# Reading the interface of a minibinder and a pectinesterase inhibitor domain

A lone tyrosine is the only aromatic residue in a helical site rich in glutamate, serine and threonine. The site belongs to the target, a pectinesterase inhibitor domain-containing protein from Euphorbiaceae.

Target sequence: MASLKIFNSVLVFLAIMGTCGSTRLQFPGDNNSEDFISTSCSHTLYYQVCASTLRSDPRSKTADLQGLARIALNISKSYGVATVAHIGDLKSEATGNESLSSCLDECREEYSEAVENLEDVVEALNARSLENVKTLVSSAMTYSDTCEESFEEIQLASPLVDRNLYFSKLCSNFLAISSLLS

Starting 64-residue minibinder: MDDDEEFVVRVVAKVVRHILRRKKKRGHSISIESILKKFRLRLNLSDDELDELVEEVEEEIEDE

Modelled complex:
Amino acid sequence: MASLKIFNSVLVFLAIMGTCGSTRLQFPGDNNSEDFISTSCSHTLYYQVCASTLRSDPRSKTADLQGLARIALNISKSYGVATVAHIGDLKSEATGNESLSSCLDECREEYSEAVENLEDVVEALNARSLENVKTLVSSAMTYSDTCEESFEEIQLASPLVDRNLYFSKLCSNFLAISSLLS
Amino acid sequence: MDDDEEFVVRVVAKVVRHILRRKKKRGHSISIESILKKFRLRLNLSDDELDELVEEVEEEIEDE
């Protein structure tokens, strides 16, 4: 009932004029973790990958921005580790194909380096050294690019094209989320 | 000066050495500048910053 009654009354009016469960009890923060994941992922180039992978980790429901960044980093690193193992499986199937086997050996080395880069991001992220974070993740993505390029250079169909692309999307999404910490 | 700048150079130089070794193994060549253009967009480097990074990475690799 104050002098700003029109402004206050409009806010109270909207809160009260809703049905019993509508606007009166639902403030923007009531679903904060899902809204927060959606808001954070809206800054990424690959929204659906960002949202689905973060929501797959139950710790994302209560994470702050640094927590989301750490989860996104771990998702990227875990996918890199899984890709190293997958390359090992492909290598065992490549017996007798020297060109394919050579490219797979190079990719395994490159993904091992990429994983090492992502492991080093933990310390850089803790220190809020955004430039070091960007450099390490950009290096990891360049290693993945180099793996794909090795197949293109010898005009060999890449068995890793979808994995290399997905790894890059995960890394790109982590970079976008981590940049919000500055 | 800068511990962060030295870190950037070491990380980037390791990638560059890997790519150069691989290109040489295949009988190809590539300039360090071409490799570092992959980093320009991701690191948001100005033209001057890219030129500085190229020089620093060239020196780091030559010290091998």

Every structure and every effect on binding described here comes from computation, not experiment. Each mutant is built on and compared with the template, the best design so far, which is replaced only when predicted binding improves. Residues numbered above 100 are the target's; all others mentioned are the binder's.

## Helix 1 and the facing edge of helix 2

What follows from V to I at position 12 and K to H at position 25?

Prediction: Predicted binding is essentially unchanged. The larger I12 rests against target T135, which valine only grazes, while H25 gives up a salt bridge to E106. The effects may be small or may cancel.

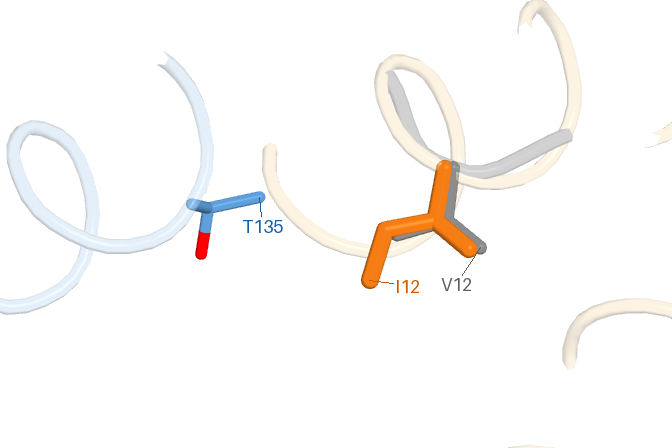
V to I at position 12 beside target T135, with the old side chain gray, the new one orange and target residues blue. Here and below, any dashes link polar atoms that lie close in one sampled model; the description keeps to bonds found in a majority of the models.

How do F to L at position 7 and V to L at position 15 fare?

Prediction: The pair reduces predicted binding. L7 keeps the ring's partners, target N132 and L136. L15 retains T142 and Y143 but loses S139, and binder F39 leaves T142. Leucine may fit either spot less closely.

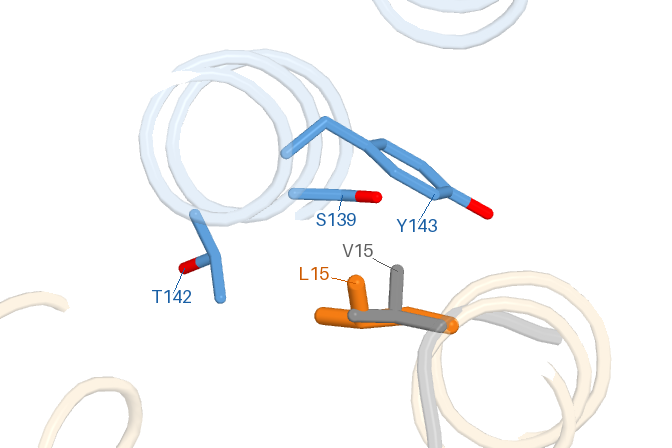
V to L at position 15, with target S139, T142 and Y143.

What about K to Y at position 14 with R to K at position 42?

Prediction: Predicted binding is greatly reduced, and the binder cannot be placed reliably. In the template, K14 pairs with target E113 and E116, and R42 with D145. Only the tyrosine removes a charge, making it the likelier cause.

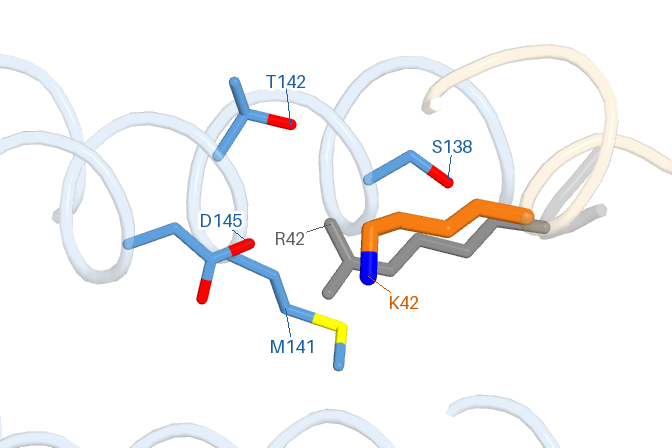
R to K at position 42, laid onto the template's pose, with target S138, M141, T142 and D145.

## The acidic rim

What is the effect of R to P at position 26 and K to Y at position 38?

Prediction: There is a large reduction in predicted binding. Proline loses arginine's salt bridges to target E106 and E153 and its hydrogen bond to the S150 backbone, and may also distort helix 1. Y38 trades a salt bridge with E149 for a hydrogen bond and lies against T142, D145 and E149.

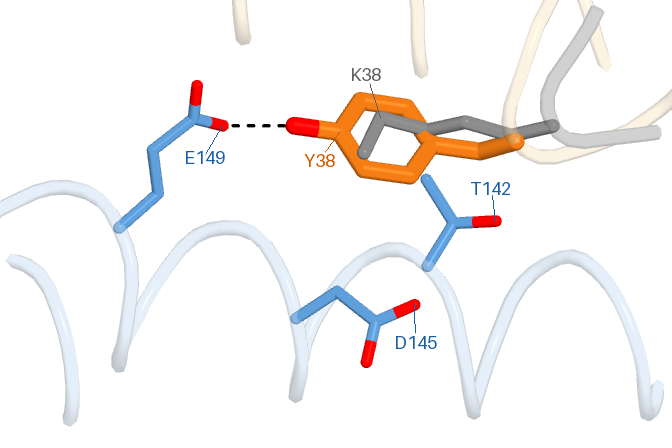
K to Y at position 38, with target T142, D145 and E149.

How does the design respond to R to Q at position 22 and K to N at position 38?

Prediction: Predicted binding stays about the same. Q22 still touches target E106 but loses the salt bridges to E106 and E153. N38 no longer reaches E149, and binder R26 releases S150 and E153. The contacts do not explain why these losses are tolerated.

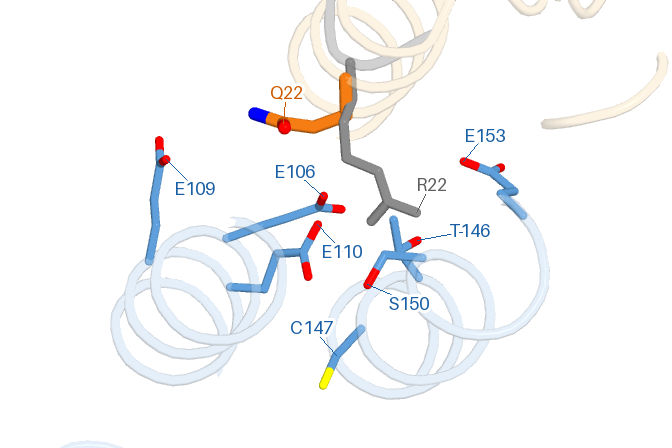
R to Q at position 22, with target residues including E106, T146, S150 and E153.

## The serine and threonine strip and its flanks

What comes of V to T at position 8 and F to Q at position 39?

Prediction: This mutant leaves predicted binding about level. T8 loses target E131 but hydrogen-bonds to T135. Q39 replaces the ring's packing on S138 and S139 with hydrogen bonds to S138 and T142. These hydroxyl groups apparently accept polar partners too.

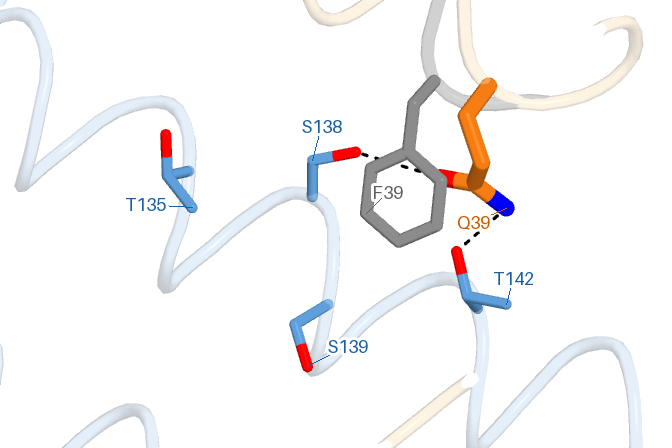
F to Q at position 39, with target T135, S138, S139 and T142.

What happens with F to I at position 7 and K to E at position 14?

Prediction: Predicted binding falls sharply, and no trustworthy pose emerges. The ring that covers target N132 and L136 is gone, and a negative charge replaces the lysine facing E113 and E116. Repulsion is plausible, though neither substitution is tested alone.

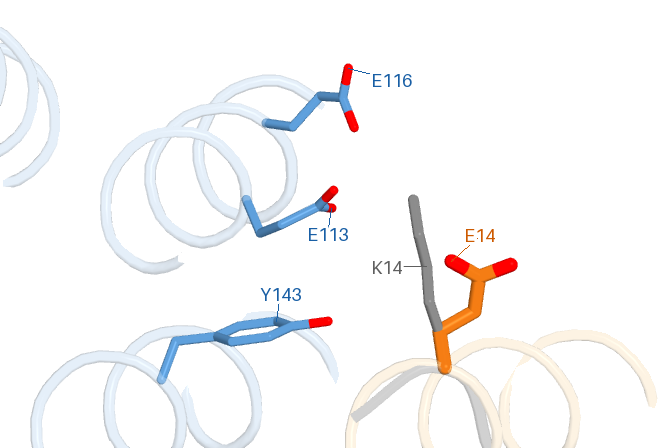
K to E at position 14, laid onto the template's pose, with target E113, E116 and Y143.

## Around target M141 and D145

Where do K to N at position 23 and R to A at position 42 lead?

Prediction: Predicted binding is roughly unchanged. The salt bridges to target E153 and D145 disappear, and alanine is too short to pack against M141. Neither bridge seems essential in this template.

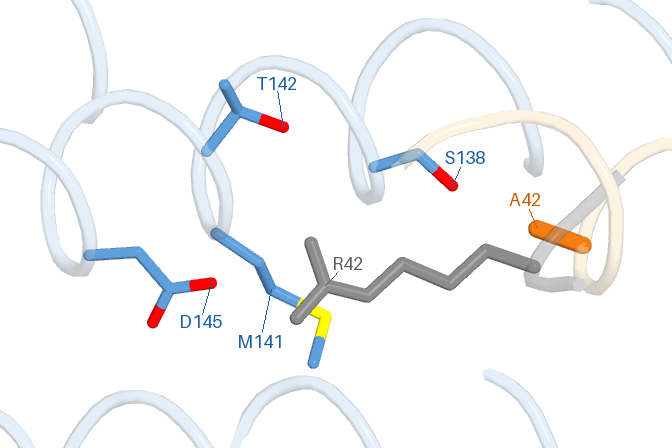
R to A at position 42, with target S138, M141, T142 and D145.

And K to G at position 23 with R to K at position 42?

Prediction: Predicted binding holds steady. G23 loses target E153, while K42 reproduces arginine's packing on S138 and M141 and its bridge to D145. This tolerance suggests that Y14 causes the earlier loss seen alongside K42.

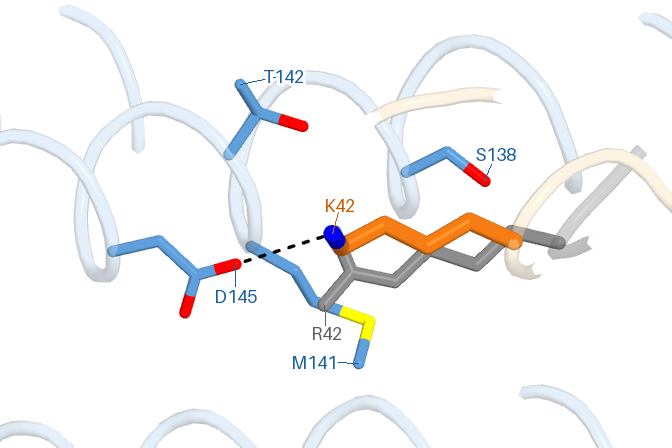
R to K at position 42, with target S138, M141, T142 and D145.

What results from V to A at position 15 and R to H at position 42?

Prediction: Predicted binding is reduced. A15 keeps target Y143 but loses S139 and T142. H42 preserves the packing, with a hydrogen bond to D145 replacing the salt bridge. Since position 42 tolerates even alanine, the shortened side chain at 15 is the likelier cause.

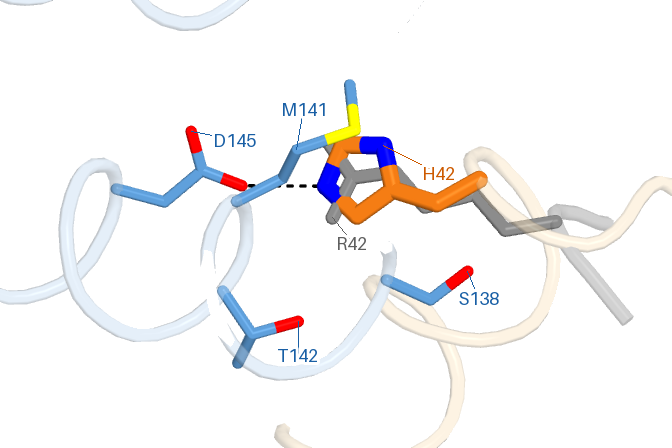
R to H at position 42, with target S138, M141, T142 and D145.

## The two ends of the site

How do V to L at position 8 and H to K at position 28 compare with the template?

Prediction: Predicted binding is improved, and both substitutions are carried forward. L8 keeps target T135 and loses E131, while binder F7 gains T135 and V11 leaves L136. In the loop, K28 brushes E153, where histidine has no lasting contact. Rearranged packing, added charge near the acidic rim, or both may help.

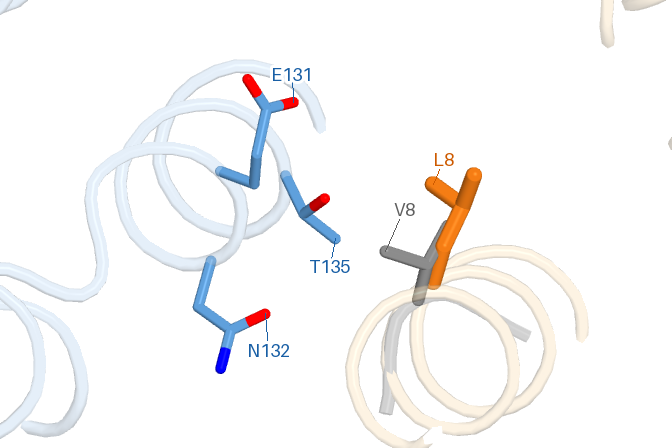
V to L at position 8, with target E131, N132 and T135.

What do K to L at position 23 and K to L at position 38 do?

Prediction: They reduce predicted binding. Salt bridges to target E153 and E149 vanish. New packing of L38 on T142 and binder I19 on T146 apparently cannot compensate for removing positive charge beside an acidic surface.

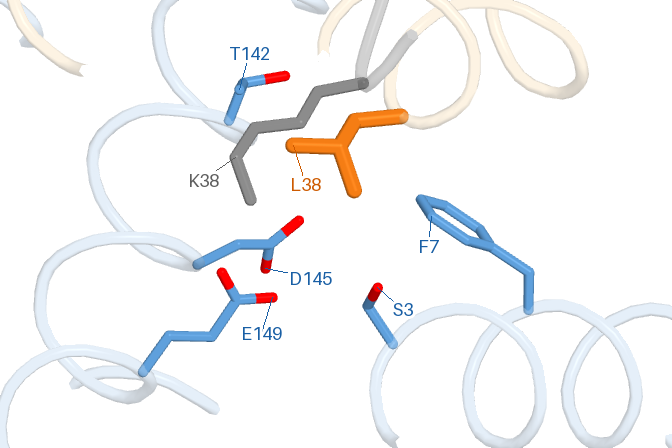
K to L at position 38, with target residues including T142, D145 and E149.

What follows F to Y at position 7 with R to H at position 42?

Prediction: Predicted binding declines. Y7 keeps target N132 and L136 but loses T135. H42 still lies against S138 and M141, without arginine's bonds to T142 and D145. Either loss could matter.

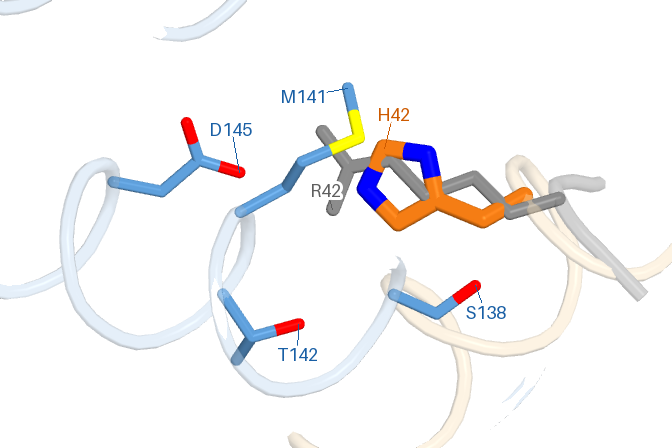
R to H at position 42, with target S138, M141, T142 and D145.

How about L to I at position 8 and I to T at position 19?

Prediction: The result is reduced predicted binding. I8 still meets target T135, but binder F7 no longer does. T19 skims only T146, whereas isoleucine also skims T142. Branching near the backbone at 8, or less nonpolar surface at 19, may loosen the fit.

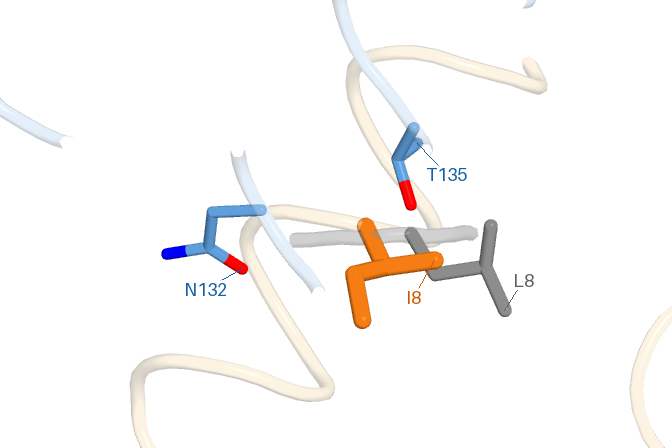
L to I at position 8, with target N132 and T135.

## Around target Y143 and the neighboring acids

What is expected from K to P at position 14 and L to E at position 43?

Prediction: Predicted binding is greatly reduced, with no dependable model of the complex. In the template, K14 pairs with target E113, and L43 rests on K134 and S138. Proline probably disrupts helix 1, while glutamate puts a charge at a packing position.

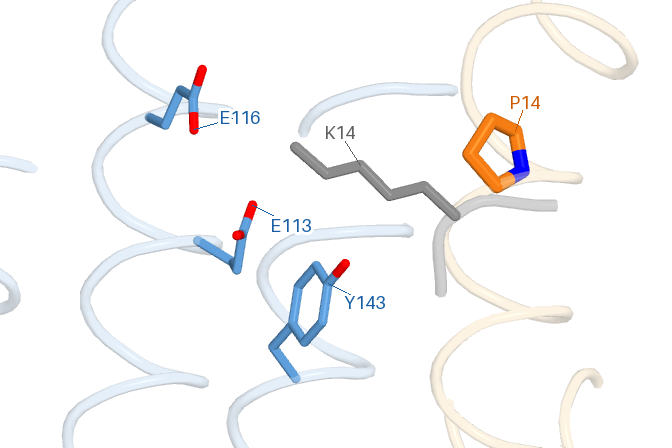
K to P at position 14, laid onto the template's pose, with target E113, E116 and Y143.

How do V to N at position 15 and R to H at position 42 fare?

Prediction: Predicted binding improves, and this mutant becomes the template. N15 leaves target T142, stays against Y143 and hydrogen-bonds to both the side chain and backbone of S139. H42 hydrogen-bonds to D145, and binder K14 loses its bridge to E113. Both earlier H42 mutants fare worse, so asparagine plausibly drives the gain, though it is never tested alone.

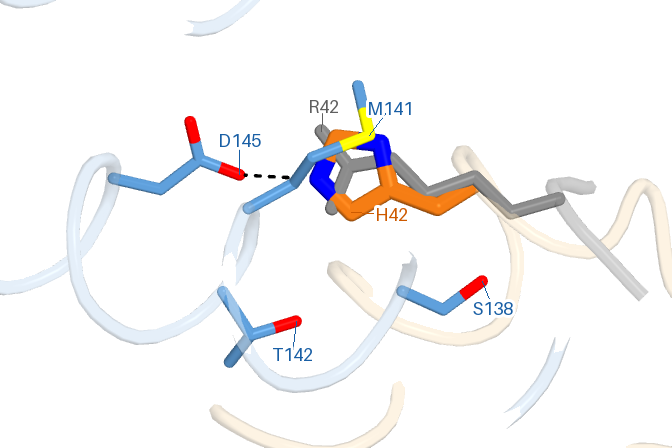
R to H at position 42, with target S138, M141, T142 and D145.

On this template, what comes of K to L at position 23 and K to L at position 38?

Prediction: Predicted binding is strongly reduced. K23 now bridges both target E106 and E153, whereas L23 hardly reaches E153. L38 touches T142 and E149 but cannot form lysine's salt bridge. The lysines' wider contacts here may explain why the same pair costs more.

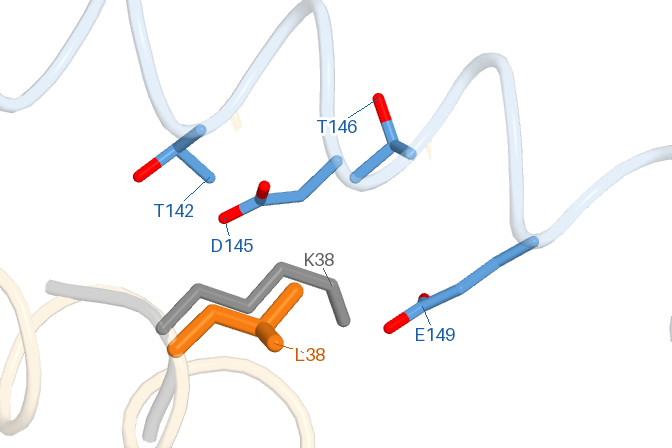
K to L at position 38, with target T142, D145, T146 and E149.

## The whole interface

The best design carries L8, N15, K28 and H42, and its predicted binding is improved over the start, with a confidently modelled interface.

Final sequence: MDDDEEFLVRVVAKNVRHILRRKKKRGKSISIESILKKFRLHLNLSDDELDELVEEVEEEIEDE

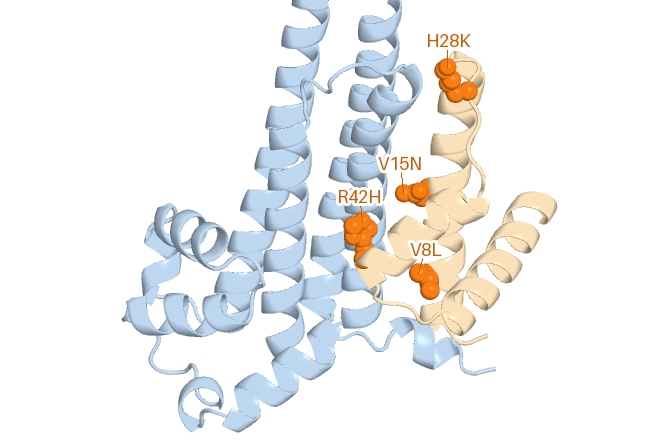
The final complex, with the target pale blue, the binder pale orange and side chains that differ from the start as orange spheres.

The predictions favor nonpolar packing by binder F7, L8 and V11 around target T135 and L136, supported by F39 and L43 near S138. At the center they favor asparagine at position 15, bonding to S139 beside Y143, over leucine or alanine. Position 42 accepts varied side chains, and 39 also tolerates glutamine.

Toward the acidic rim, they favor positive residues at 23, 26 and 38, although some salt bridges are dispensable. They argue against replacing both K23 and K38 with leucine, putting proline in helix 1, or exchanging F7. Every mutant that replaces K14 fares badly, even though its salt bridges are absent from the final model. Because all substitutions come in pairs, these preferences for single positions remain inferences.